Side-chain changes in a minibinder against an actinomycete anti-sigma factor antagonist

The target was an anti-sigma factor antagonist from Actinomycetes. Its site was a largely helical surface on which leucines and phenylalanines lay among arginines and small polar residues.

Target sequence: MSFDATLDMAGRTATIRLAGSLDTATAPMFREVIEQASTGPLELLVLNMENLSYMSSAGLRCLLFARQKMGEDTRVMVLGANPEVSRTIRLTGFDQSITMSRHVAD

Starting 90-residue binder: SLESYLRNHLHVALKKLDGVEKENLKKIAKKVIKYFEKNAKTPEEKKVGKEYAKVVKKHVKKFEKADDDDDDEEEFEAFVDDLLEIAKSN

The predicted pose of the binder on its target:
Amino acid sequence: MSFDATLDMAGRTATIRLAGSLDTATAPMFREVIEQASTGPLELLVLNMENLSYMSSAGLRCLLFARQKMGEDTRVMVLGANPEVSRTIRLTGFDQSITMSRHVAD
Amino acid sequence: SLESYLRNHLHVALKKLDGVEKENLKKIAKKVIKYFEKNAKTPEEKKVGKEYAKVVKKHVKKFEKADDDDDDEEEFEAFVDDLLEIAKSN
Repeated sequence: MSFDATLDMAGRTATIRLAGSLDTATAPMFREVIEQASTGPLELLVLNMENLSYMSSAGLRCLLFARQKMGEDTRVMVLGANPEVSRTIRLTGFDQSITMSRHVAD
Repeated sequence: SLESYLRNHLHVALKKLDGVEKENLKKIAKKVIKYFEKNAKTPEEKKVGKEYAKVVKKHVKKFEKADDDDDDEEEFEAFVDDLLEIAKSN
């Protein structure tokens, strides 16, 4: 399956739009985009998962990386994760440090 | 509650053990396991804490055998999957 991660910067908000399957093979591409987003000052990082069909434990490591890379002063938000991806994120307690929303705010 | 215990302690294990160098892994894992035991109040939480602890110990053993190879990433992902299975089962 294909995977895509597209970065859009608007002011102090970075949006990463994920599509396809996030697994061991595709996690490096997501990590690189997270690093790119982190080069400037950010107030909000949005991870748009509306088109993400699957996320393995490699994807969970990327979320941990994103939380740590951005630091506590930047809000990290996950938008539109499907039920299985949302359940996985919640089971690992990431919803305690990352905001989860069903609805796309944009 | 049991759900809160499951999630919080899985989260702590991920945060503390991700990216840990081989020479520090056993020491940090020991602290994580003690944290599981200290915070388990009910019989159900104690059972889950022991299940998580077994998975942490298994991870330490496998990581020690897998020198500095490309297997480290695969081992950590398998470790996370094992913890998730415990959480899903309870």

All structures and outcomes described here were predicted by computation, and none was tested experimentally. Binder helix 1 initially lay along target residues 90–96, while helix 4 met target Ser57, Arg61 and Leu91. Each variant was built on the best design so far, the baseline, and compared with it. All changes were in the binder.

The first variant combined Asn8→Thr and Leu10→Ile in helix 1 with Glu77→Asp in helix 4. Asn8 had hydrogen-bonded to target Gln96, Leu10 had touched target Thr92, and Glu77 had hydrogen-bonded to target Thr24 and Ser57. The modelled interaction became much weaker. No reliable binding geometry emerged to show why.

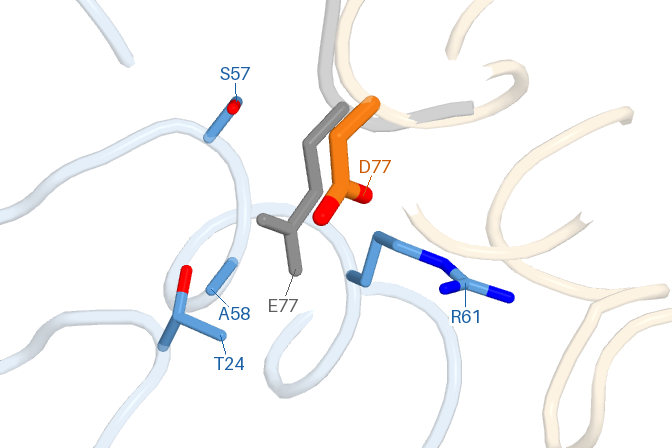
Glu77→Asp is overlaid on the earlier pose, with the old side chain gray, the new one orange, and target Thr24, Ser57, Ala58 and Arg61 blue. In every panel, a dashed line is a polar contact in that particular model; only those that persist from model to model count as bonds in the text.

Glu77→Asp was next joined by Asn8→Ser, His11→Phe and Asp18→Ser. His11 in helix 1 had hydrogen-bonded to the target Thr92 backbone, and loop residue Asp18 had formed a salt bridge with target Arg61. The predicted interaction weakened. Asp77 paired with Arg61 and Phe11 reached target Leu64, but both serines made only glancing contact, which may have outweighed those gains.

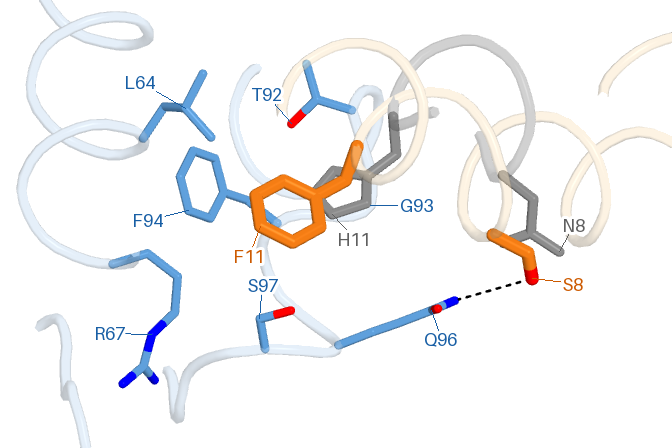
His11→Phe and Asn8→Ser are shown with target Leu64, Thr92, Phe94 and Gln96.

Another variant carried Asp18→Glu, Phe76→Pro, Glu77→Asp and Lys88→Arg. In helix 4, Phe76 had rested against target Arg61 and Lys88 against target Leu91. Modelled binding was far weaker, and the binder could not be placed reliably. Proline may have disrupted the helix.

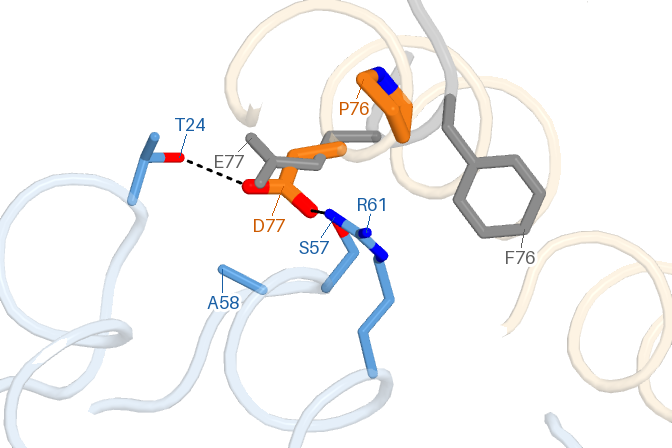
Glu77→Asp and Phe76→Pro appear beside target Ser57, Ala58 and Arg61.

Lys15→Glu, Asp18→Tyr and Glu77→Asp were then combined. Lys15 in helix 1 had grazed target Leu64, which Asp18 also touched. The modelled interaction became much stronger, and all three changes entered the baseline. Tyr18 lay against target Arg61, Leu64, Phe65 and Gln68, while Asp77 formed a salt bridge with Arg61. The ring probably covered a partly nonpolar patch while Asp77 replaced the lost charge pairing, although neither change was tested alone.

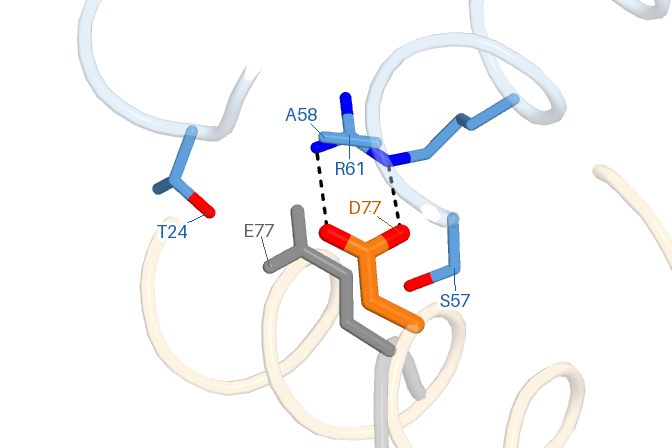
Glu77→Asp is shown with target Thr24, Ser57, Ala58 and Arg61.

On this baseline, Leu10→Arg, Glu15→Ser and Phe76→Trp altered, respectively, a contact with target Thr92, a marginal position, and a ring against target Arg61 and Leu64. Predicted binding weakened sharply, leaving no dependable pose. A charge at position 10 or a larger ring at 76 may have fitted poorly.

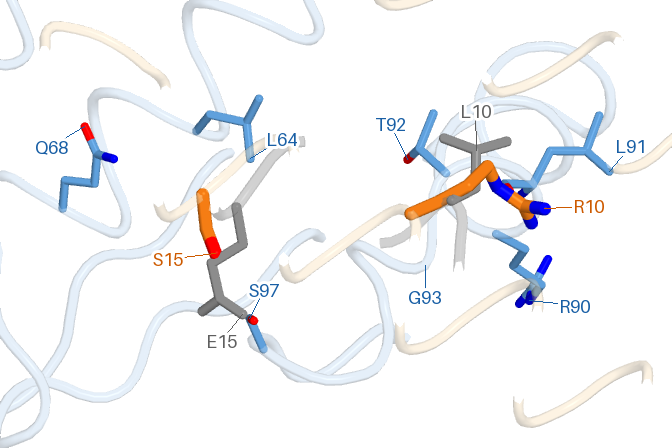
Leu10→Arg and Glu15→Ser appear with target Leu64, Thr92 and Ser97.

Arg7→Lys, Leu10→Ser and Glu73→Phe followed. Arg7 in helix 1 had bonded to target Asp95 and the Arg90 backbone, and Glu73 in helix 4 had paired with target Arg61. The result was a much weaker modelled interaction. Lys7 kept the salt bridge but lost the backbone hydrogen bond, and Phe73 touched Arg61 without offsetting its charge. Either loss could have contributed.

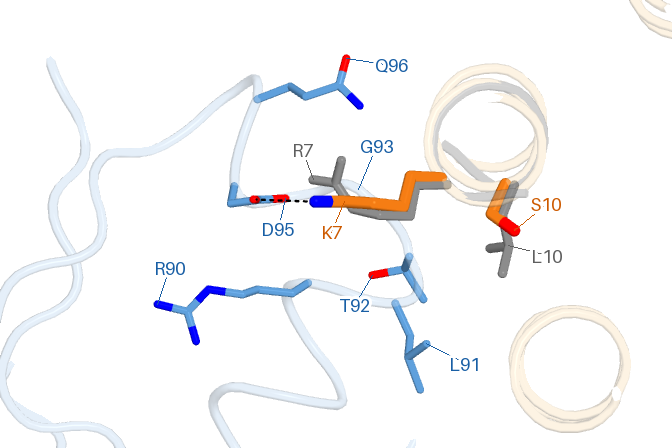
Arg7→Lys and Leu10→Ser are drawn with target Arg90, Thr92 and Asp95.

The next variant contained Asn8→Glu, His11→Phe, Leu14→Phe and Asp77→Glu. In helix 1, His11 had lain over target Gly93 and Phe94, and Leu14 against target Leu64 and Thr92. The computed interaction was far weaker, with no trustworthy placement. The larger side chains may have crowded this face of the helix.

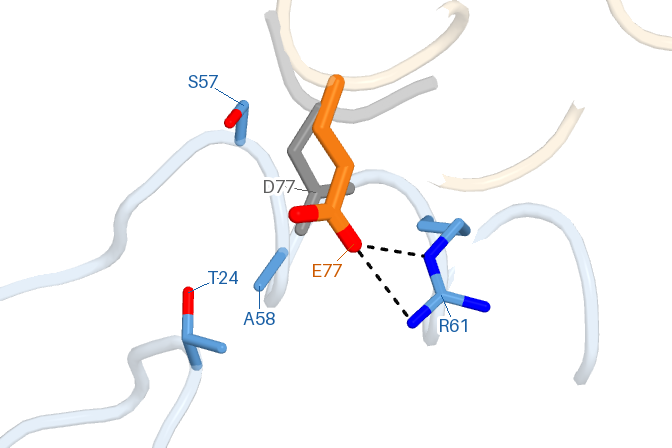
Asp77→Glu is shown near target Thr24, Ser57 and Arg61.

Arg7→Val, Leu14→Tyr and Phe76→Leu replaced the partner of target Asp95 and residues bordering target Leu64. Modelled binding again became much weaker. Without a credible pose, the cause remained unresolved.

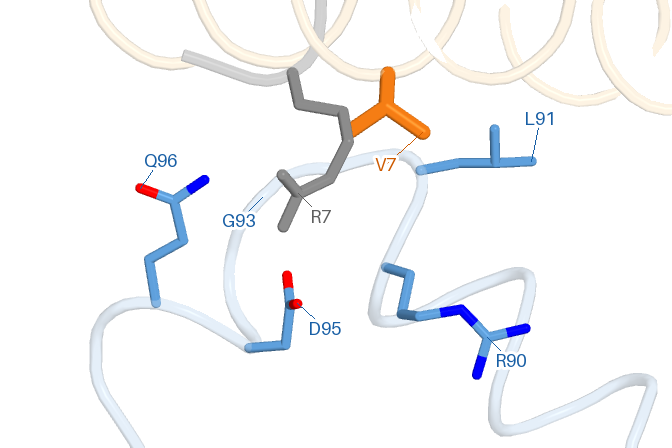
Arg7→Val appears with target Arg90, Leu91 and Asp95.

Leu14→Phe and Glu15→Ser were combined with Glu73→Tyr and Asp81→Pro. Glu73 had paired with target Arg61, and Asp81 had hydrogen-bonded to target Ser57. The predicted interaction weakened greatly, and its geometry was uncertain. Removing these acids and placing proline in helix 4 were both plausible causes.

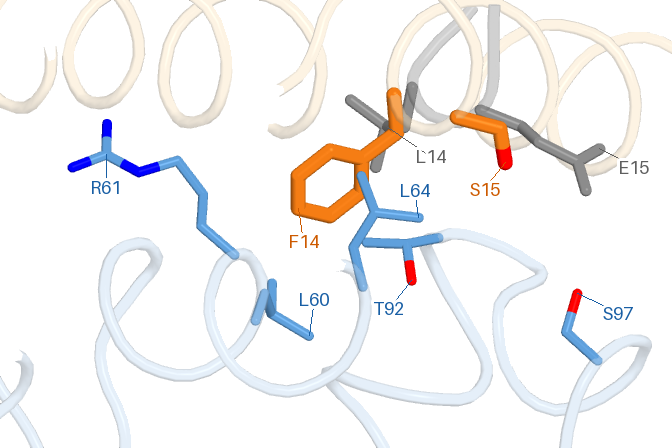
Leu14→Phe and Glu15→Ser are shown with target Leu60, Leu64 and Thr92.

His11→Met, Phe76→Trp, Asp77→Ser and Ala87→Lys came next. His11 had hydrogen-bonded to the target Gly93 backbone, Phe76 and Asp77 had engaged target Arg61, and Ala87 in helix 4 had brushed target Leu91. The model gave a much weaker interaction and no settled pose. Methionine and serine probably could not replace the hydrogen bond and salt bridge.

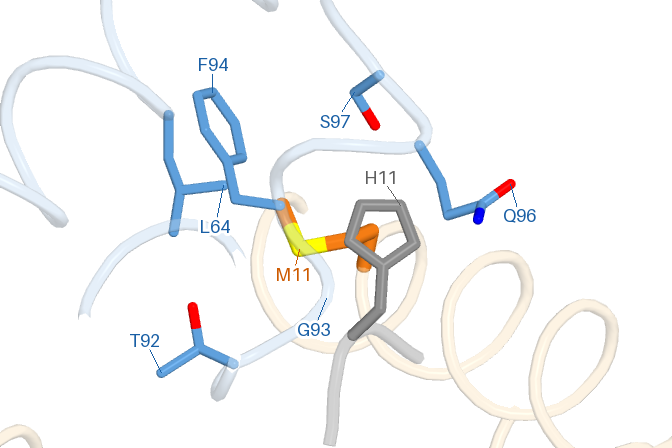
His11→Met is drawn beside target Thr92, Gly93 and Phe94.

A further variant carried Ser4→Glu, Arg7→Ala, Tyr18→Ser and Glu73→Leu. Ser4 in helix 1 had made no lasting contact, whereas the others had engaged target Asp95, the Leu64 patch and Arg61, respectively. Predicted binding was far weaker. Glu4 stayed unengaged, Ala7 and Ser18 only skimmed the surface, and Leu73 touched Arg61 without a salt bridge. The losses probably accumulated.

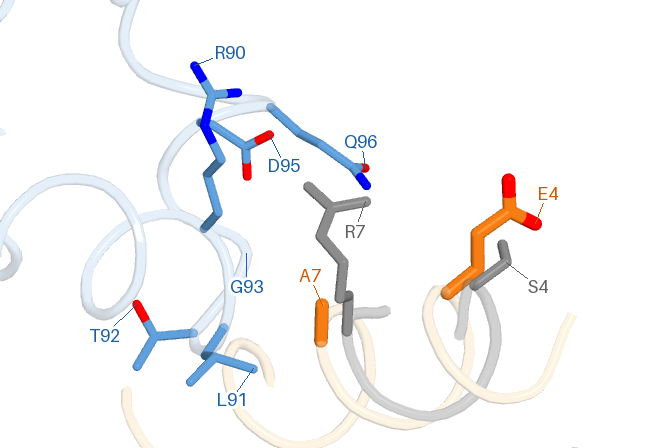
Arg7→Ala and Ser4→Glu appear with target Arg90, Leu91 and Asp95.

Asn8→His, Leu14→Phe, Phe76→Glu and Asp77→Glu changed residues that had contacted target Gln96, Leu64 and Arg61. The modelled interaction weakened substantially. Both glutamates paired with Arg61 and Phe14 reached target Leu60, but His8 lost Gln96, His11 lost target Phe94 and Tyr18 lost target Phe65. Extra charge pairing apparently did not compensate for disturbed packing.

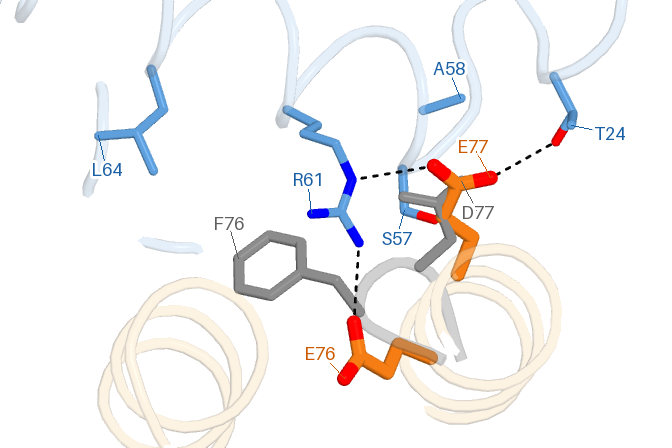
Asp77→Glu and Phe76→Glu are shown with target Thr24, Arg61 and Leu64.

Arg7→Gln, Asn8→His and His11→Val, at positions that had hydrogen-bonded along target residues 90–96, were tried with Asp77→Glu. Computed binding became much weaker. No reliable complex was obtained, possibly because those polar contacts had together positioned helix 1.

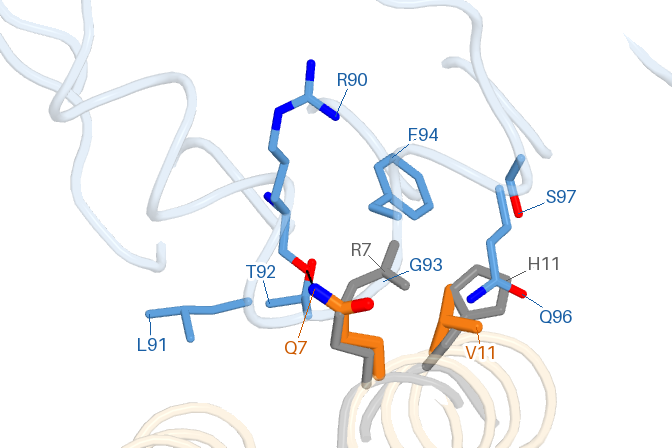
Arg7→Gln and His11→Val are drawn with target Arg90, Gly93 and Phe94.

Glu15→Arg, Tyr18→Asn, Glu73→Lys and Asp77→Glu altered residues facing target Leu64 and Arg61. The predicted interaction was much weaker. Asn18 hydrogen-bonded to target Gln68 but lacked the ring's packing, and Glu77 reached target Thr24. Neither Lys73 nor Glu77 formed a salt bridge with Arg61, and the added positive charge was probably unfavorable there.

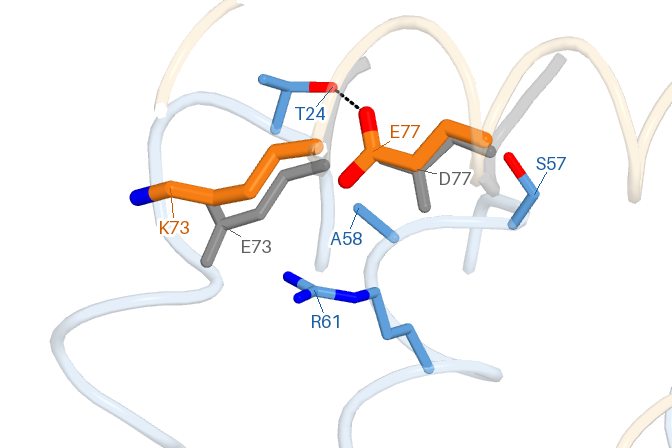
Asp77→Glu and Glu73→Lys appear beside target Thr24, Ser57 and Arg61.

Arg7→Ala, Gly19→Lys, Glu73→Asp and Val80→Ile were made together. Arg7 and Glu73 had paired with target Asp95 and Arg61, loop residue Gly19 had lacked a stable contact, and Val80 in helix 4 had touched target Ser57. The modelled interaction grew stronger, and this variant became the baseline. Ile80 additionally reached target Leu60 and Arg61, Asp73 kept the salt bridge, and Leu14 shifted to target Phe94. Fuller packing may have outweighed both the lost Arg7 bonds and the proximity of Lys19 to the like-charged target Arg31.

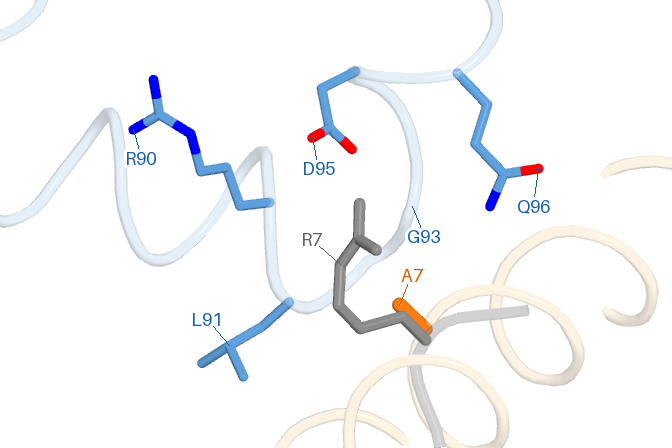
Arg7→Ala is shown with target Arg90, Leu91 and Asp95.

Leu10→Tyr, Lys19→Arg, Asp81→Ala and Lys88→Leu then changed residues near target Thr92, Arg31, Ser57 and Leu91, respectively. Predicted binding weakened greatly. Tyr10 still touched Thr92 and Leu88 settled against Leu91, but Ala81 lost the hydrogen bond to Ser57, and His11 lost its bond to the Thr92 backbone. These polar losses offered a possible explanation.

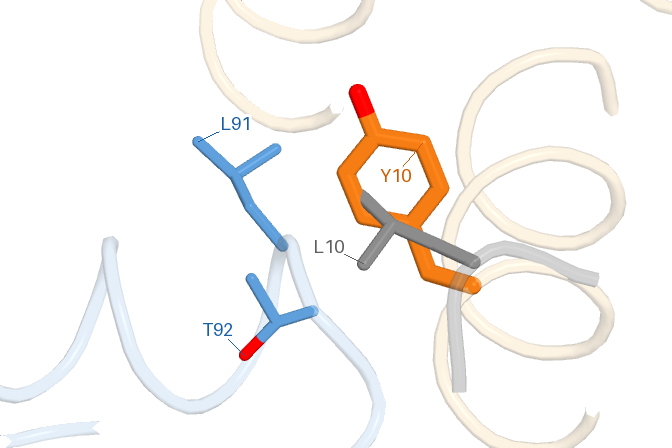
Leu10→Tyr appears with target Leu91 and Thr92.

Another variant combined Glu15→Asn, Lys19→Gly, Phe76→Asp and Asp81→Asn. The first two positions had been peripheral, while Phe76 had covered target Arg61 and Leu64 and Asp81 had bonded to target Ser57. A much weaker modelled interaction resulted. Asp76 no longer reached Leu64 and Asn81 scarcely met Ser57, suggesting that the ring, the carboxylate at 81 or both had mattered.

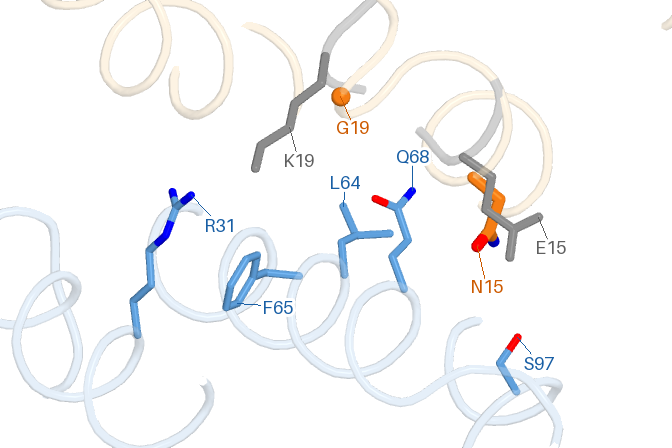
Glu15→Asn and Lys19→Gly are drawn with target Arg31, Leu64 and Gln68.

Tyr18→Phe, Lys19→Arg, Ile80→Val and Asp81→His altered the loop beside target Phe65 and Arg31 and the helix 4 contacts around target Ser57. The computed interaction was far weaker. Phe18 only brushed the target, Val80 retained Ser57 alone, and His81 made no persistent contact. The tyrosine hydroxyl may have helped seat the ring, but its effect could not be separated from the helix 4 losses.

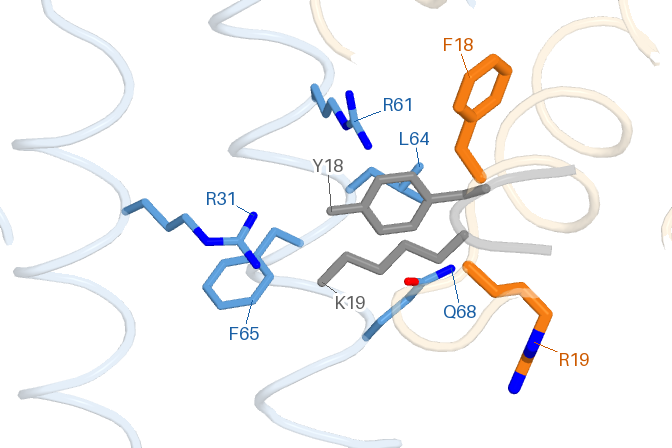
Tyr18→Phe and Lys19→Arg appear with target Arg31, Leu64, Phe65 and Gln68.

The best design carried Arg7→Ala, Lys15→Glu, Asp18→Tyr, Gly19→Lys, Glu73→Asp, Glu77→Asp and Val80→Ile. Its interface was predicted with confidence, and its modelled interaction was much stronger than that of the starting binder.

Final sequence: SLESYLANHLHVALEKLYKVEKENLKKIAKKVIKYFEKNAKTPEEKKVGKEYAKVVKKHVKKFEKADDDDDDDEEFDAFIDDLLEIAKSN

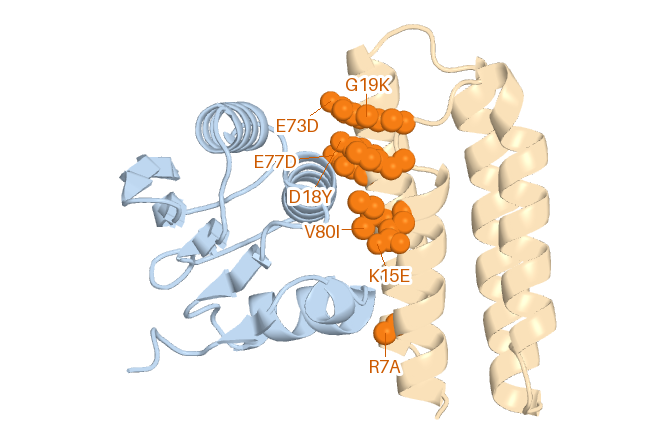
The final complex is shown with the target pale blue, the binder pale orange and side chains that differ from the start as orange spheres.

Because changes were always grouped, the preferences at individual positions remained inferences. The predictions favored a binder that surrounded target Arg61 with both charge and packing: an acid at 73, aspartate at 77, phenylalanine at 76 and isoleucine at 80, with tyrosine at 18 extending over target Leu64, Phe65 and Gln68. They also favored retaining hydrogen bonds from binder Asp81, His11 and Asn8 to target Ser57, the Thr92 backbone and Gln96, respectively. Binder leucines 10, 14 and 84 supplied nonpolar contacts with target Thr92, Phe94 and Leu91, whereas binder Arg7 proved dispensable in one combination. The predictions argued against combinations that put proline in helix 4, aromatic residues at 10 or 14, a small polar residue at 18, or a neutral or positive residue at 73.